# Mutating a nanobody against a Belnapia MarR-family regulator

The target is a DNA-binding transcriptional regulator of the MarR family from Belnapia, and the binder is a 116-residue nanobody. All structures and binding outcomes here are computed predictions, not measurements.

Target sequence: MSDDPDRQLQILCKTFLSEIRSDQPDLNLRQLAVLLVVYQTDELQTVRGLAKHLNISKPAVTRALDRLGEFGLVRREIDPKDRRSVLVQRTAGGAVMVRRLEAAMAQAVIILEPRATGQDKAGL

Starting design: QLQLVESGGGLVQAGGSMRLSCAASGTVFFHVMGWHRQAPGKQRELVAKISILGIKYDDSVKGRFTISRDNTKNTVYLQMNSLKVEDTAVYYCAAEYLGYERETYWGQGTQVTVSS

The two are predicted to dock like this:
């Protein structure tokens, strides 16, 4: 069965509303994309790799990483095997933020899901 | 604890098709989802995985297998076409959370047997 496109858009909208209303850092789209790629791929990212994945310039990636670093959501180190390469490392703070985003999205799914009548005590 | 339950395995003739499903007990929006298999006497090996950046297949299954996911149902699928006897294995669903520390969750496995 195909997904309901209106429900998927509503989930996205409700997730963003939850995040904007929170005290958490207000990331722009580029910063959020960089964060999500860093935390949702199994290989270590470089500035060059992120620029390629996102189809944006290396300076644009660096500016996003600067901002994310100010919030403690990533850190950078020079690749010991290639001094021209900058590795993007995860942090505990970034992992917490990504898990919180997932939780907000999960909550949006629950709120927007049709529920069977008579399920009155699921959370006791 | 995230739990994964595979279904859809069984016996199939060579050249046939089969669809595996993996239902997660919770949200998997930000997990790298994948299928692995373990043939008798062999190590468990990656078959296919799907992440935010795309899909990766083992070379032995490219063009025959398709991984897909439905995050609103917390389910991942493996469509297997043009099955060969060498595809016979126990197939495992995996969900990998790549936060600060990697967290990997495995299903119990489902047997796929391809007869000639």
């Amino acid at each position: 069965m195909s997904d309901d496109p209106d429900r998927q858009l509503q989930i996205l909208c409700k997730t963003f509303l939850s995040e904007i209303r929170s005290d958490q850092p207000d990331l722009n789209l580029r910063q959020l994309a960089v964060l999500l790629v860093v935390y949702q791929t199994d290989e270590l990212q470089t500035v060059r790799g992120l620029a390629k994945h996102l189809n944006i310039s290396k300076p644009a990636v660096t500016r996003a990483l600067d901002r994310l670093g100010e919030f403690g959501l990533v850190r950078r180190e020079i690749d010991p095997k290639d001094r021209r390469s900058v590795l993007v490392q995860r942090t505990a703070g970034g992992a917490v933020m990504v898990r919180r985003l997932e939780a907000a999205m999960a909550q949006a799914v629950i709120i927007l899901e049709p529920r069977a009548t008579g399920q009155d005590k699921a959370g006791l | 604890q995230l739990q994964l339950v595979e279904s859809g395995g069984g016996l199939v003739q060579a050249g046939g098709s089969m669809r595996l499903s993996c239902a997660a007990s919770g949200t998997v929006f930000f997990h790298v989802m994948g299928w692995h298999r373990q043939a008798p006497g062999k190590q468990r090996e990656l078959v296919a995985k799907i992440s935010i950046l795309g899909i990766k297949y083992d070379d032995s299954v490219k063009g025959r297998f398709t991984i897909s996911r439905d995050n609103t149902k917390n389910t991942v699928y493996l469509q297997m076409n043009s099955l060969k006897v060498e595809d016979t294995a126990v197939y495992y669903c995996a969900a990998e959370y790549l936060g600060y520390e990697r967290e990997t969750y495995w299903g119990q496995g489902t047997q796929v047997t391809v007869s000639s």

Numbering runs sequentially along each chain and follows no antibody scheme. Target residues are labelled as such, and all others belong to the binder.

The starting design engages the target with all three binding loops. In CDR1, Phe30 lies against a largely nonpolar helical patch formed by target Leu36, Gln40, Val98, Leu101 and Glu102. Beside it, Phe29 covers target Glu102, Met105, Ala106 and Val109. In CDR2, Ile52 meets target Gln40, Leu53 rests on target Val37, Thr41 and His53, and Lys49 forms a salt bridge with Asp42 in a target loop.

CDR3 reaches the same loop through Leu98 and the stretch from target Arg90 to Ala92 through Tyr100, while Tyr97 and Glu103 engage target Arg99. Each mutant is made from, and compared with, the best design so far, called the incumbent.

## 1. Tyr100 to Asn, Glu103 to Lys

Predicted binding is reduced by this CDR3 pair. Asn gives up the ring that lies on target Arg90, Thr91 and Ala92, and Lys reverses the charge that pairs with target Arg99. Either loss could matter, but neither new residue can be placed reliably.

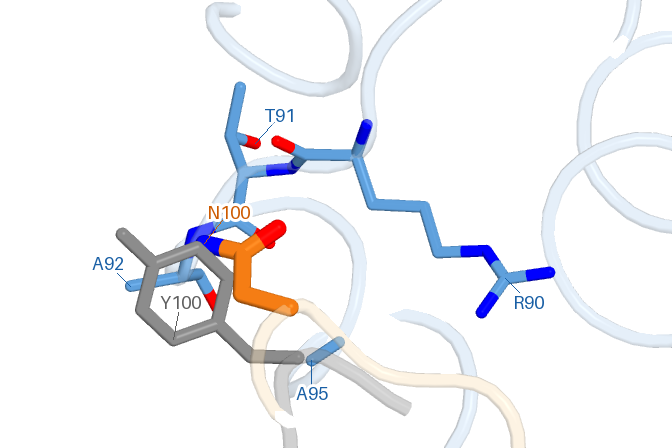
Tyr100 to Asn near target Arg90, Thr91 and Ala92, with the old side chain gray, the new one orange and target residues blue. Only one of the repeated predictions is pictured each time, with dashes for its possible hydrogen bonds; the description keeps to bonds found in a majority of the models.

## 2. Ile52 to Tyr, Gly99 to Trp, Glu103 to Trp

These mutations are predicted to destabilize the complex. Large rings replace Ile52, next to target Gln40, and Gly99, which skims target Tyr39, Arg90 and Ala95. The acid that pairs with target Arg99 also goes. Crowding is plausible, although the mutant's position is too uncertain to show it.

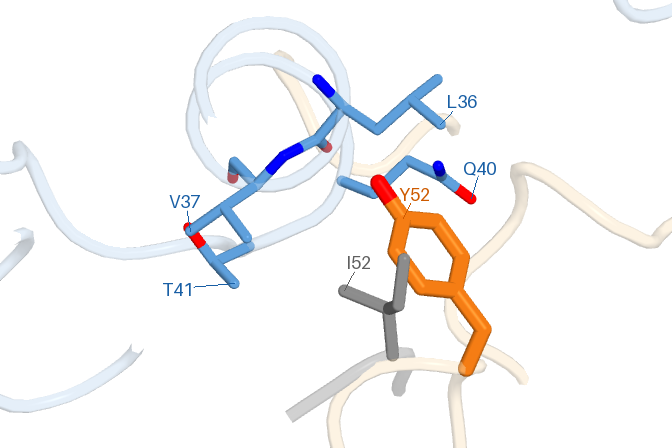
Ile52 to Tyr, overlaid on the incumbent's pose, near target Val37, Gln40 and Thr41.

## 3. Leu98 to Val, Tyr100 to Leu

Predicted binding is improved, and this mutant becomes the incumbent. Leu98 contacts target Thr41 and Asp42 and makes a backbone hydrogen bond to target Arg90, whereas Val only grazes target Tyr39. Leu100 keeps the tyrosine's contacts with target Thr91 and Ala92.

The gains appear elsewhere: the Phe30 backbone bonds to target Glu102, and Thr72 reaches target Val109. Smaller CDR3 side chains may let the whole binder settle differently.

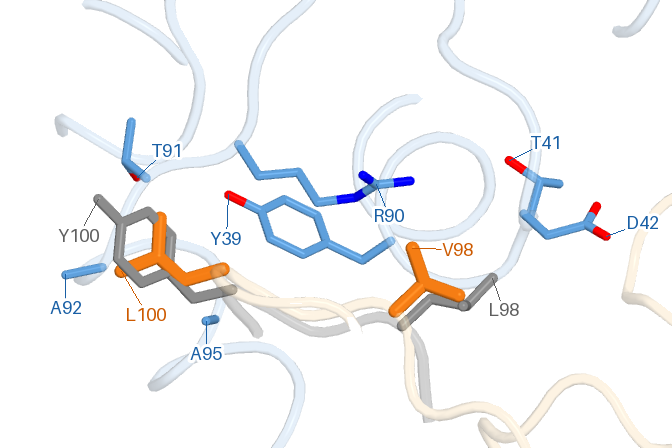
Leu98 to Val and Tyr100 to Leu, with target Tyr39, Thr41, Asp42 and Arg90 to Ala92.

## 4. Phe30 to Ile, Leu53 to Met

Predicted binding is sharply reduced, and no dependable pose emerges. Both replacements are hydrophobic, so shape may be the problem. Ile lacks the flat ring that spans target Leu36, Val98 and Leu101, and Met puts a flexible chain where branched Leu meets target Val37 and His53.

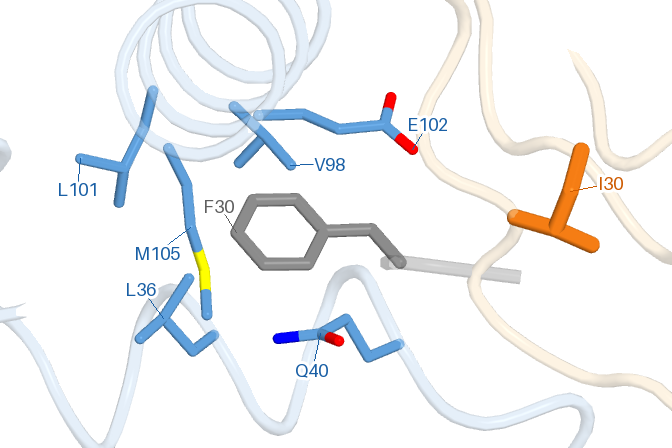
Phe30 to Ile, overlaid on the incumbent's pose, among target Leu36, Gln40, Val98 and Leu101.

## 5. Phe30 to Arg, Glu96 to His

This pair is predicted to destabilize the complex strongly. His removes an acid from beside target Asp42, which could ease repulsion, but Arg brings a charge to the ring's mostly nonpolar site. That cost may dominate, though the new contacts remain unresolved.

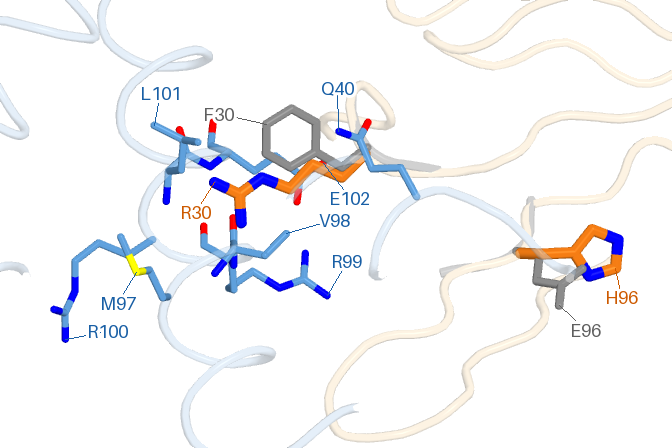
Phe30 to Arg and Glu96 to His, overlaid on the incumbent's pose, with target Gln40 and Met97 to Glu102.

## 6. Phe29 to Leu

This single mutation greatly reduces predicted binding. Phe29 stretches along the helix bearing target Glu102, Met105, Ala106 and Val109, while the Leu mutant cannot be positioned with confidence. The surface seems to need the breadth of a ring as well as hydrophobicity.

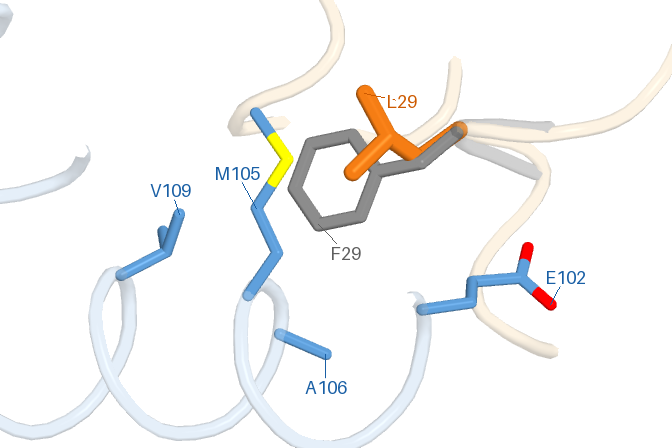
Phe29 to Leu, overlaid on the incumbent's pose, against target Glu102, Met105, Ala106 and Val109.

## 7. Ser51 to Asp, Glu96 to Thr, Gly99 to Ser

Together these are predicted to stabilize the complex, and all three are carried forward. Thr96 removes a negative charge beside target Asp42, which gains a salt bridge with binder Arg102. Ser99, like Gly before it, only brushes the target. Better charge matching in CDR3 may explain the gain, even though Asp51 trades a faint contact with target Gln40 for a like-charge approach to target Glu43.

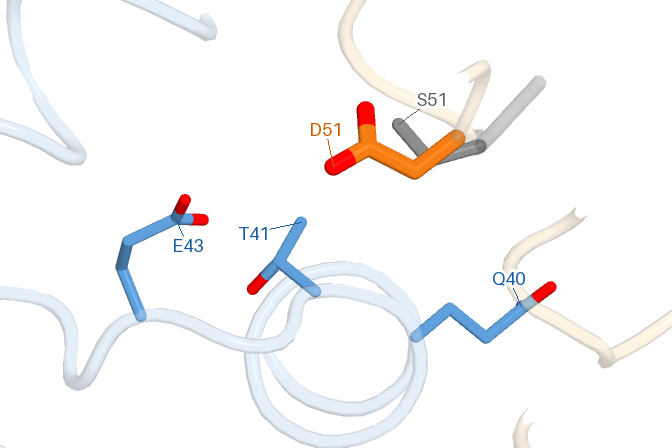
Ser51 to Asp beside target Gln40, Thr41 and Glu43.

## 8. Thr27 to Tyr, Tyr97 to Phe, Ser99 to Thr

Predicted binding is essentially unchanged, so the incumbent stays. Tyr27 reaches further than Thr, lying on target Ala106 and Val109 and hydrogen bonding to target Glu113. Thr99 settles against target Ala95. However, Phe97 lacks the hydroxyl for bonding to target Glu102, and binder Val98 leaves target Thr41. The gains and losses may cancel.

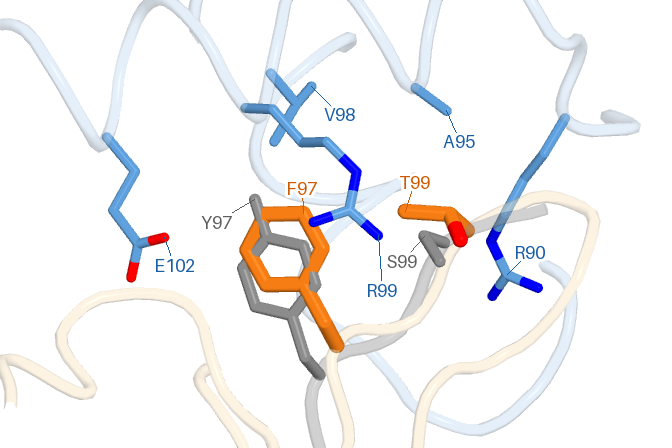
Tyr97 to Phe and Ser99 to Thr near target Ala95, Val98, Arg99 and Glu102.

## 9. Phe30 to Asn

Asn at this position reduces predicted binding. It loses the ring's packing on target Leu36, Val98 and Leu101 and scarcely reaches target Gln40 and Glu102. A short polar side chain appears to leave the patch uncovered, and a new contact between Val32 and target Asp42 does not compensate.

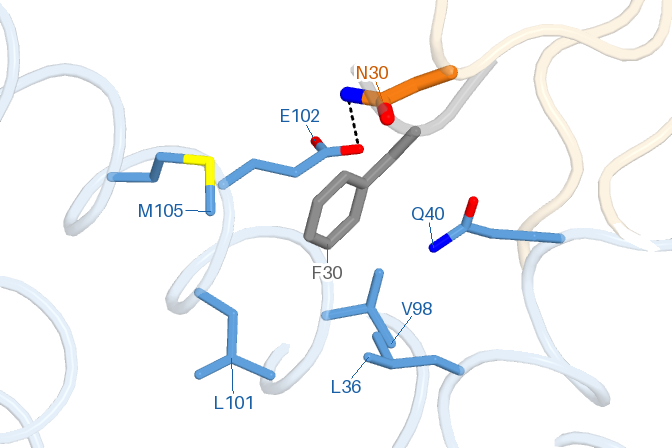
Phe30 to Asn facing target Leu36, Gln40, Val98, Leu101 and Glu102.

## 10. Arg102 to Leu

Predicted binding is improved, and Leu102 joins the incumbent. The salt bridge to target Asp42 gives way to packing against the same residue, which Val32 now also touches. Meanwhile, Asp51 comes close to that acid, and Phe30 shifts from target Leu36, Val98 and Leu101 toward target Met105. These mixed changes do not clearly explain the gain, but the salt bridge appears dispensable.

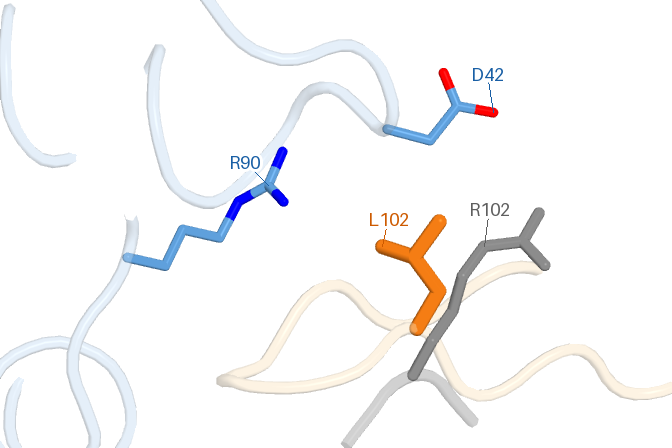
Arg102 to Leu near target Asp42 and Arg90.

## 11. Asp51 to Asn, Val98 to Leu

The complex is predicted to be strongly destabilized. Asn51 turns a like-charge approach to target Asp42 into a hydrogen bond, which looks helpful. Leu98 spreads from target Tyr39 to Asp42 but loses the valine's contact with target Arg90. Val32 also leaves target Thr41, and Leu102 leaves target Asp42. The longer Leu98 may displace its neighbors, though the two mutations are not separated.

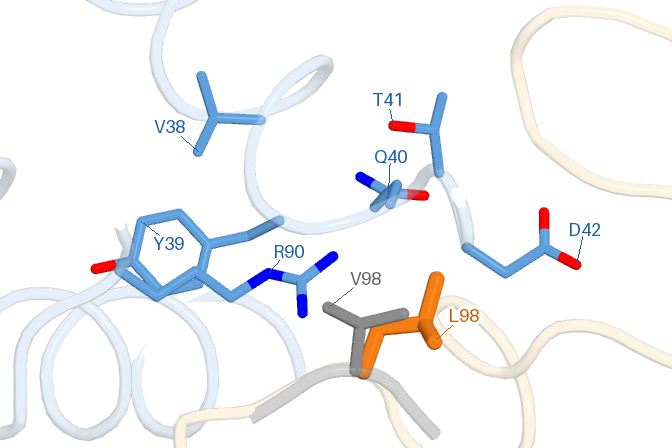
Binder Val98 to Leu, with target Tyr39 to Asp42 and Arg90.

## 12. Ile52 to Val, Tyr97 to Arg

This pair improves predicted binding, and both mutations are kept. Val52 holds the contact with target Gln40 and adds target Val37. Phe29 regains target Ala106, and Phe30 returns from target Met105 to target Leu36 and Val98. Arg97 loses the tyrosine's hydrogen bond to target Glu102 and sits near the like charge of target Arg99, so better nonpolar seating may be outweighing a local cost.

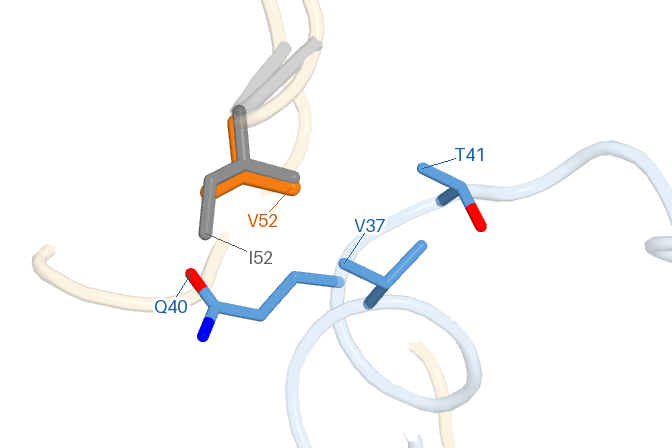
Ile52 to Val against target Val37, Gln40 and Thr41.

## 13. Leu53 to Tyr

Predicted binding is greatly reduced. Tyr keeps the leucine's contacts with target Val37, Thr41 and His53 and adds a hydrogen bond to target Gln45. Yet Phe30 loses target Val98, and Val32 loses target Asp42. Accommodating the ring in CDR2 may pull CDR1 out of place.

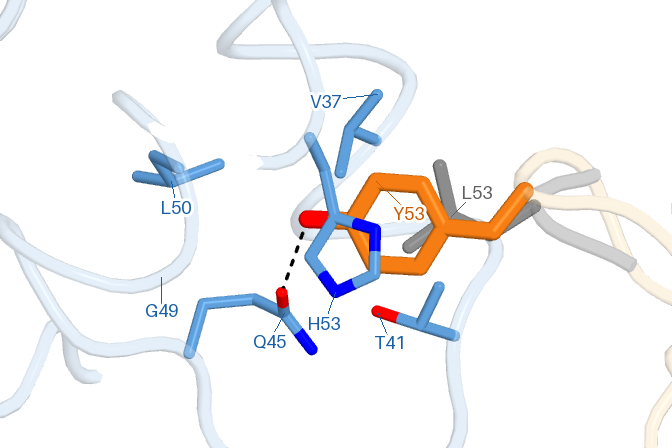
Leu53 to Tyr among target Val37, Thr41, Gln45 and His53.

## 14. Phe29 to Val, Phe30 to Ala

The double mutation is predicted to destabilize the complex severely, and it leaves the pose uncertain. The two rings cover a surface running from target Leu36 and Val98 to target Met105 and Val109. Val and Ala are probably too short to span it, consistent with the single mutants at both positions.

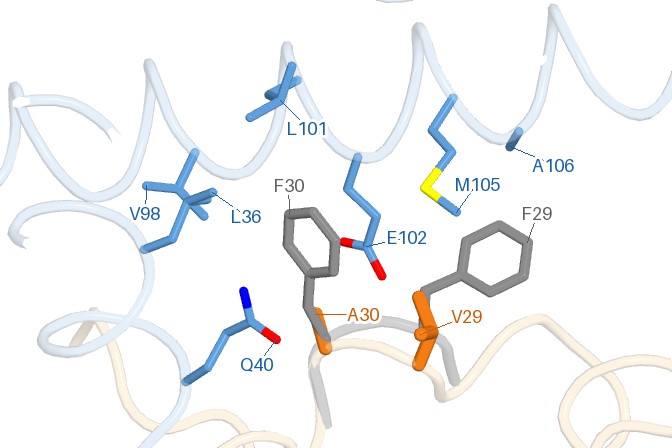
Phe29 to Val and Phe30 to Ala, overlaid on the incumbent's pose, near target Leu36, Val98, Leu101 and Met105.

## 15. Met33 to Val, Val98 to Thr, Leu102 to Pro

With these three, predicted binding is reduced. Position 33 has no consistent target contact before or after. Thr98 hydrogen bonds to the backbone of target Tyr39 but drops target Gln40 and Arg90, and Pro102 gives up target Asp42. Both CDR1 phenylalanines also lose some packing, suggesting a wider disturbance that cannot be assigned to one mutation.

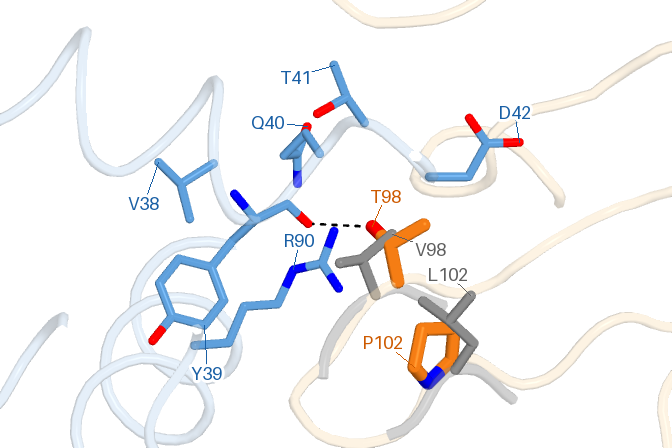
Binder Val98 to Thr and Leu102 to Pro near target Tyr39, Asp42 and Arg90.

## 16. Val32 to Gln

Gln alone sharply reduces predicted binding. Val32 sits against target Thr41 and Asp42, whereas Gln only grazes the latter, and Phe29 slips off target Ala106. Although this target loop is polar, a compact nonpolar side chain seems to fit it better here than a longer polar one.

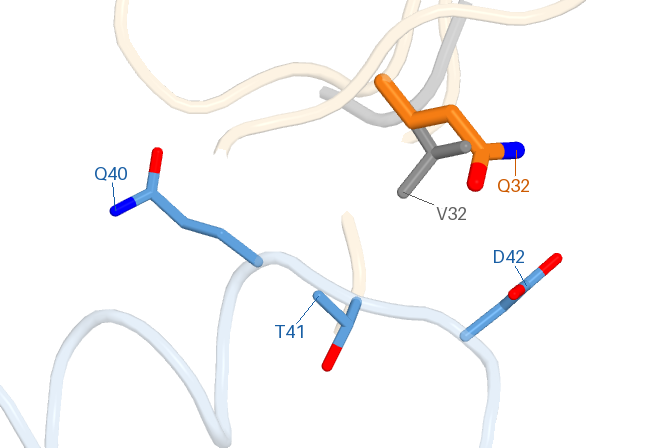
Val32 to Gln beside target Gln40, Thr41 and Asp42.

## 17. Val32 to His, Asp51 to Thr, Leu53 to Gln

A large destabilization is predicted, with no trustworthy placement of the new residues. Thr51 removes a like charge near target Asp42, but polar groups replace Val32 and Leu53, which both lean on target Thr41. Losing that nonpolar packing is a plausible cause.

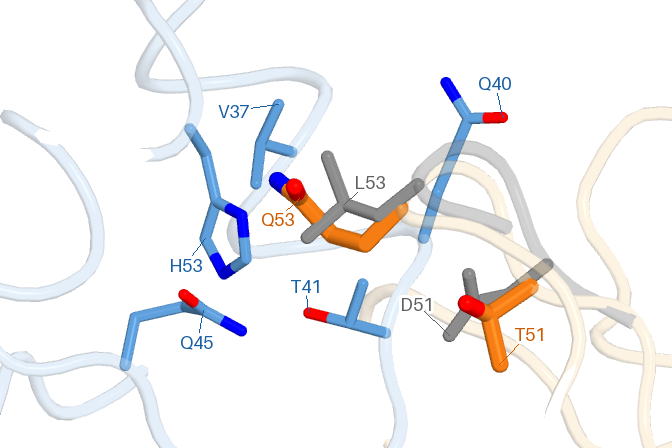
Leu53 to Gln and Asp51 to Thr, overlaid on the incumbent's pose, near target Val37, Thr41 and His53.

## 18. Phe30 to Leu, Val32 to Lys

Predicted binding is reduced by a wide margin. Leu30 keeps target Gln40 and Glu102 but misses the ring's nonpolar partners, target Leu36, Val98 and Leu101. Lys32 gains a salt bridge with target Asp42 but leaves target Thr41, and Lys56 loses its bridge with target Glu43. The new charge pair apparently cannot offset these losses.

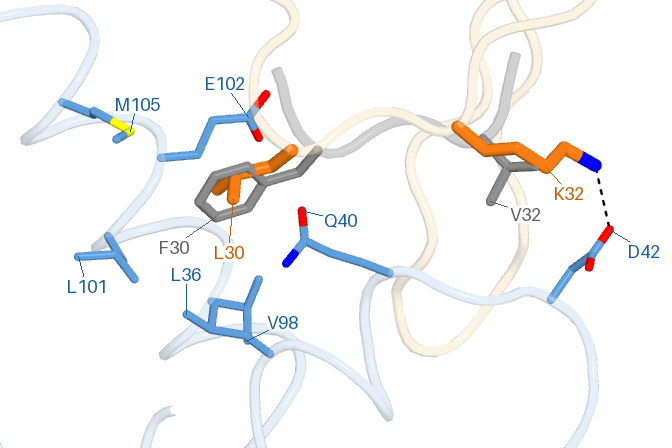
Phe30 to Leu and Val32 to Lys, with target Leu36, Gln40, Asp42, Val98 and Leu101.

## 19. Val98 to Asp

Asp is predicted to destabilize the complex strongly. Of the valine's contacts with target Tyr39, Gln40, Thr41 and Arg90, only the threonine remains. A carboxylate is probably costly to bury beside an already acidic loop, even with a salt bridge gained between Glu103 and target Arg99.

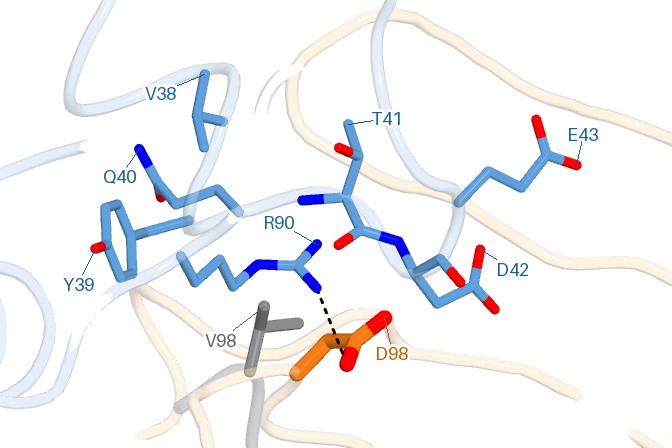
Binder Val98 to Asp, with target Tyr39 to Glu43 and Arg90.

## The best design

Mutant 12 is the overall best, with predicted binding greatly improved over the start. It carries Ser51 to Asp, Ile52 to Val, Glu96 to Thr, Tyr97 to Arg, Leu98 to Val, Gly99 to Ser, Tyr100 to Leu and Arg102 to Leu. Its interface is modelled with confidence.

Final sequence: QLQLVESGGGLVQAGGSMRLSCAASGTVFFHVMGWHRQAPGKQRELVAKIDVLGIKYDDSVKGRFTISRDNTKNTVYLQMNSLKVEDTAVYYCAATRVSLELETYWGQGTQVTVSS

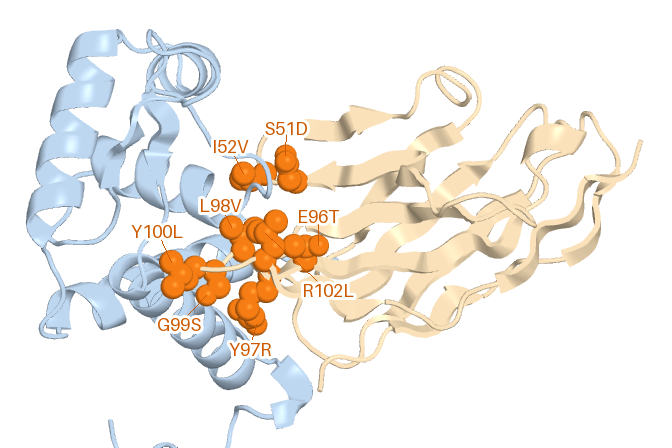
The final complex, with the target pale blue, the binder pale orange and side chains that differ from the start as orange spheres.

## What this target wants from a binder

The predictions favor phenylalanines at positions 29 and 30, the first over target Met105, Ala106 and Val109 and the second over target Leu36, Val98 and Leu101. Every mutant lacking either ring has weaker predicted binding.

Around target Val37 to Asp42, they favor aliphatic side chains: Val at 32, 52 and 98, and Leu at 53 and 102. Single mutants support all of these except Val52, which arrives with a second mutation. Lys49 and Lys56 complement the acidic target Asp42 and Glu43, and a neutral residue at 96 may help, though none of these is tested alone. Asp51 and Arg97 remain near like charges, so their presence is no evidence that they contribute.

The predictions disfavor longer polar side chains at 32, a tyrosine at 53 and an acid at 98. They also argue against buying a hydrogen bond or salt bridge at the expense of the surrounding nonpolar fit.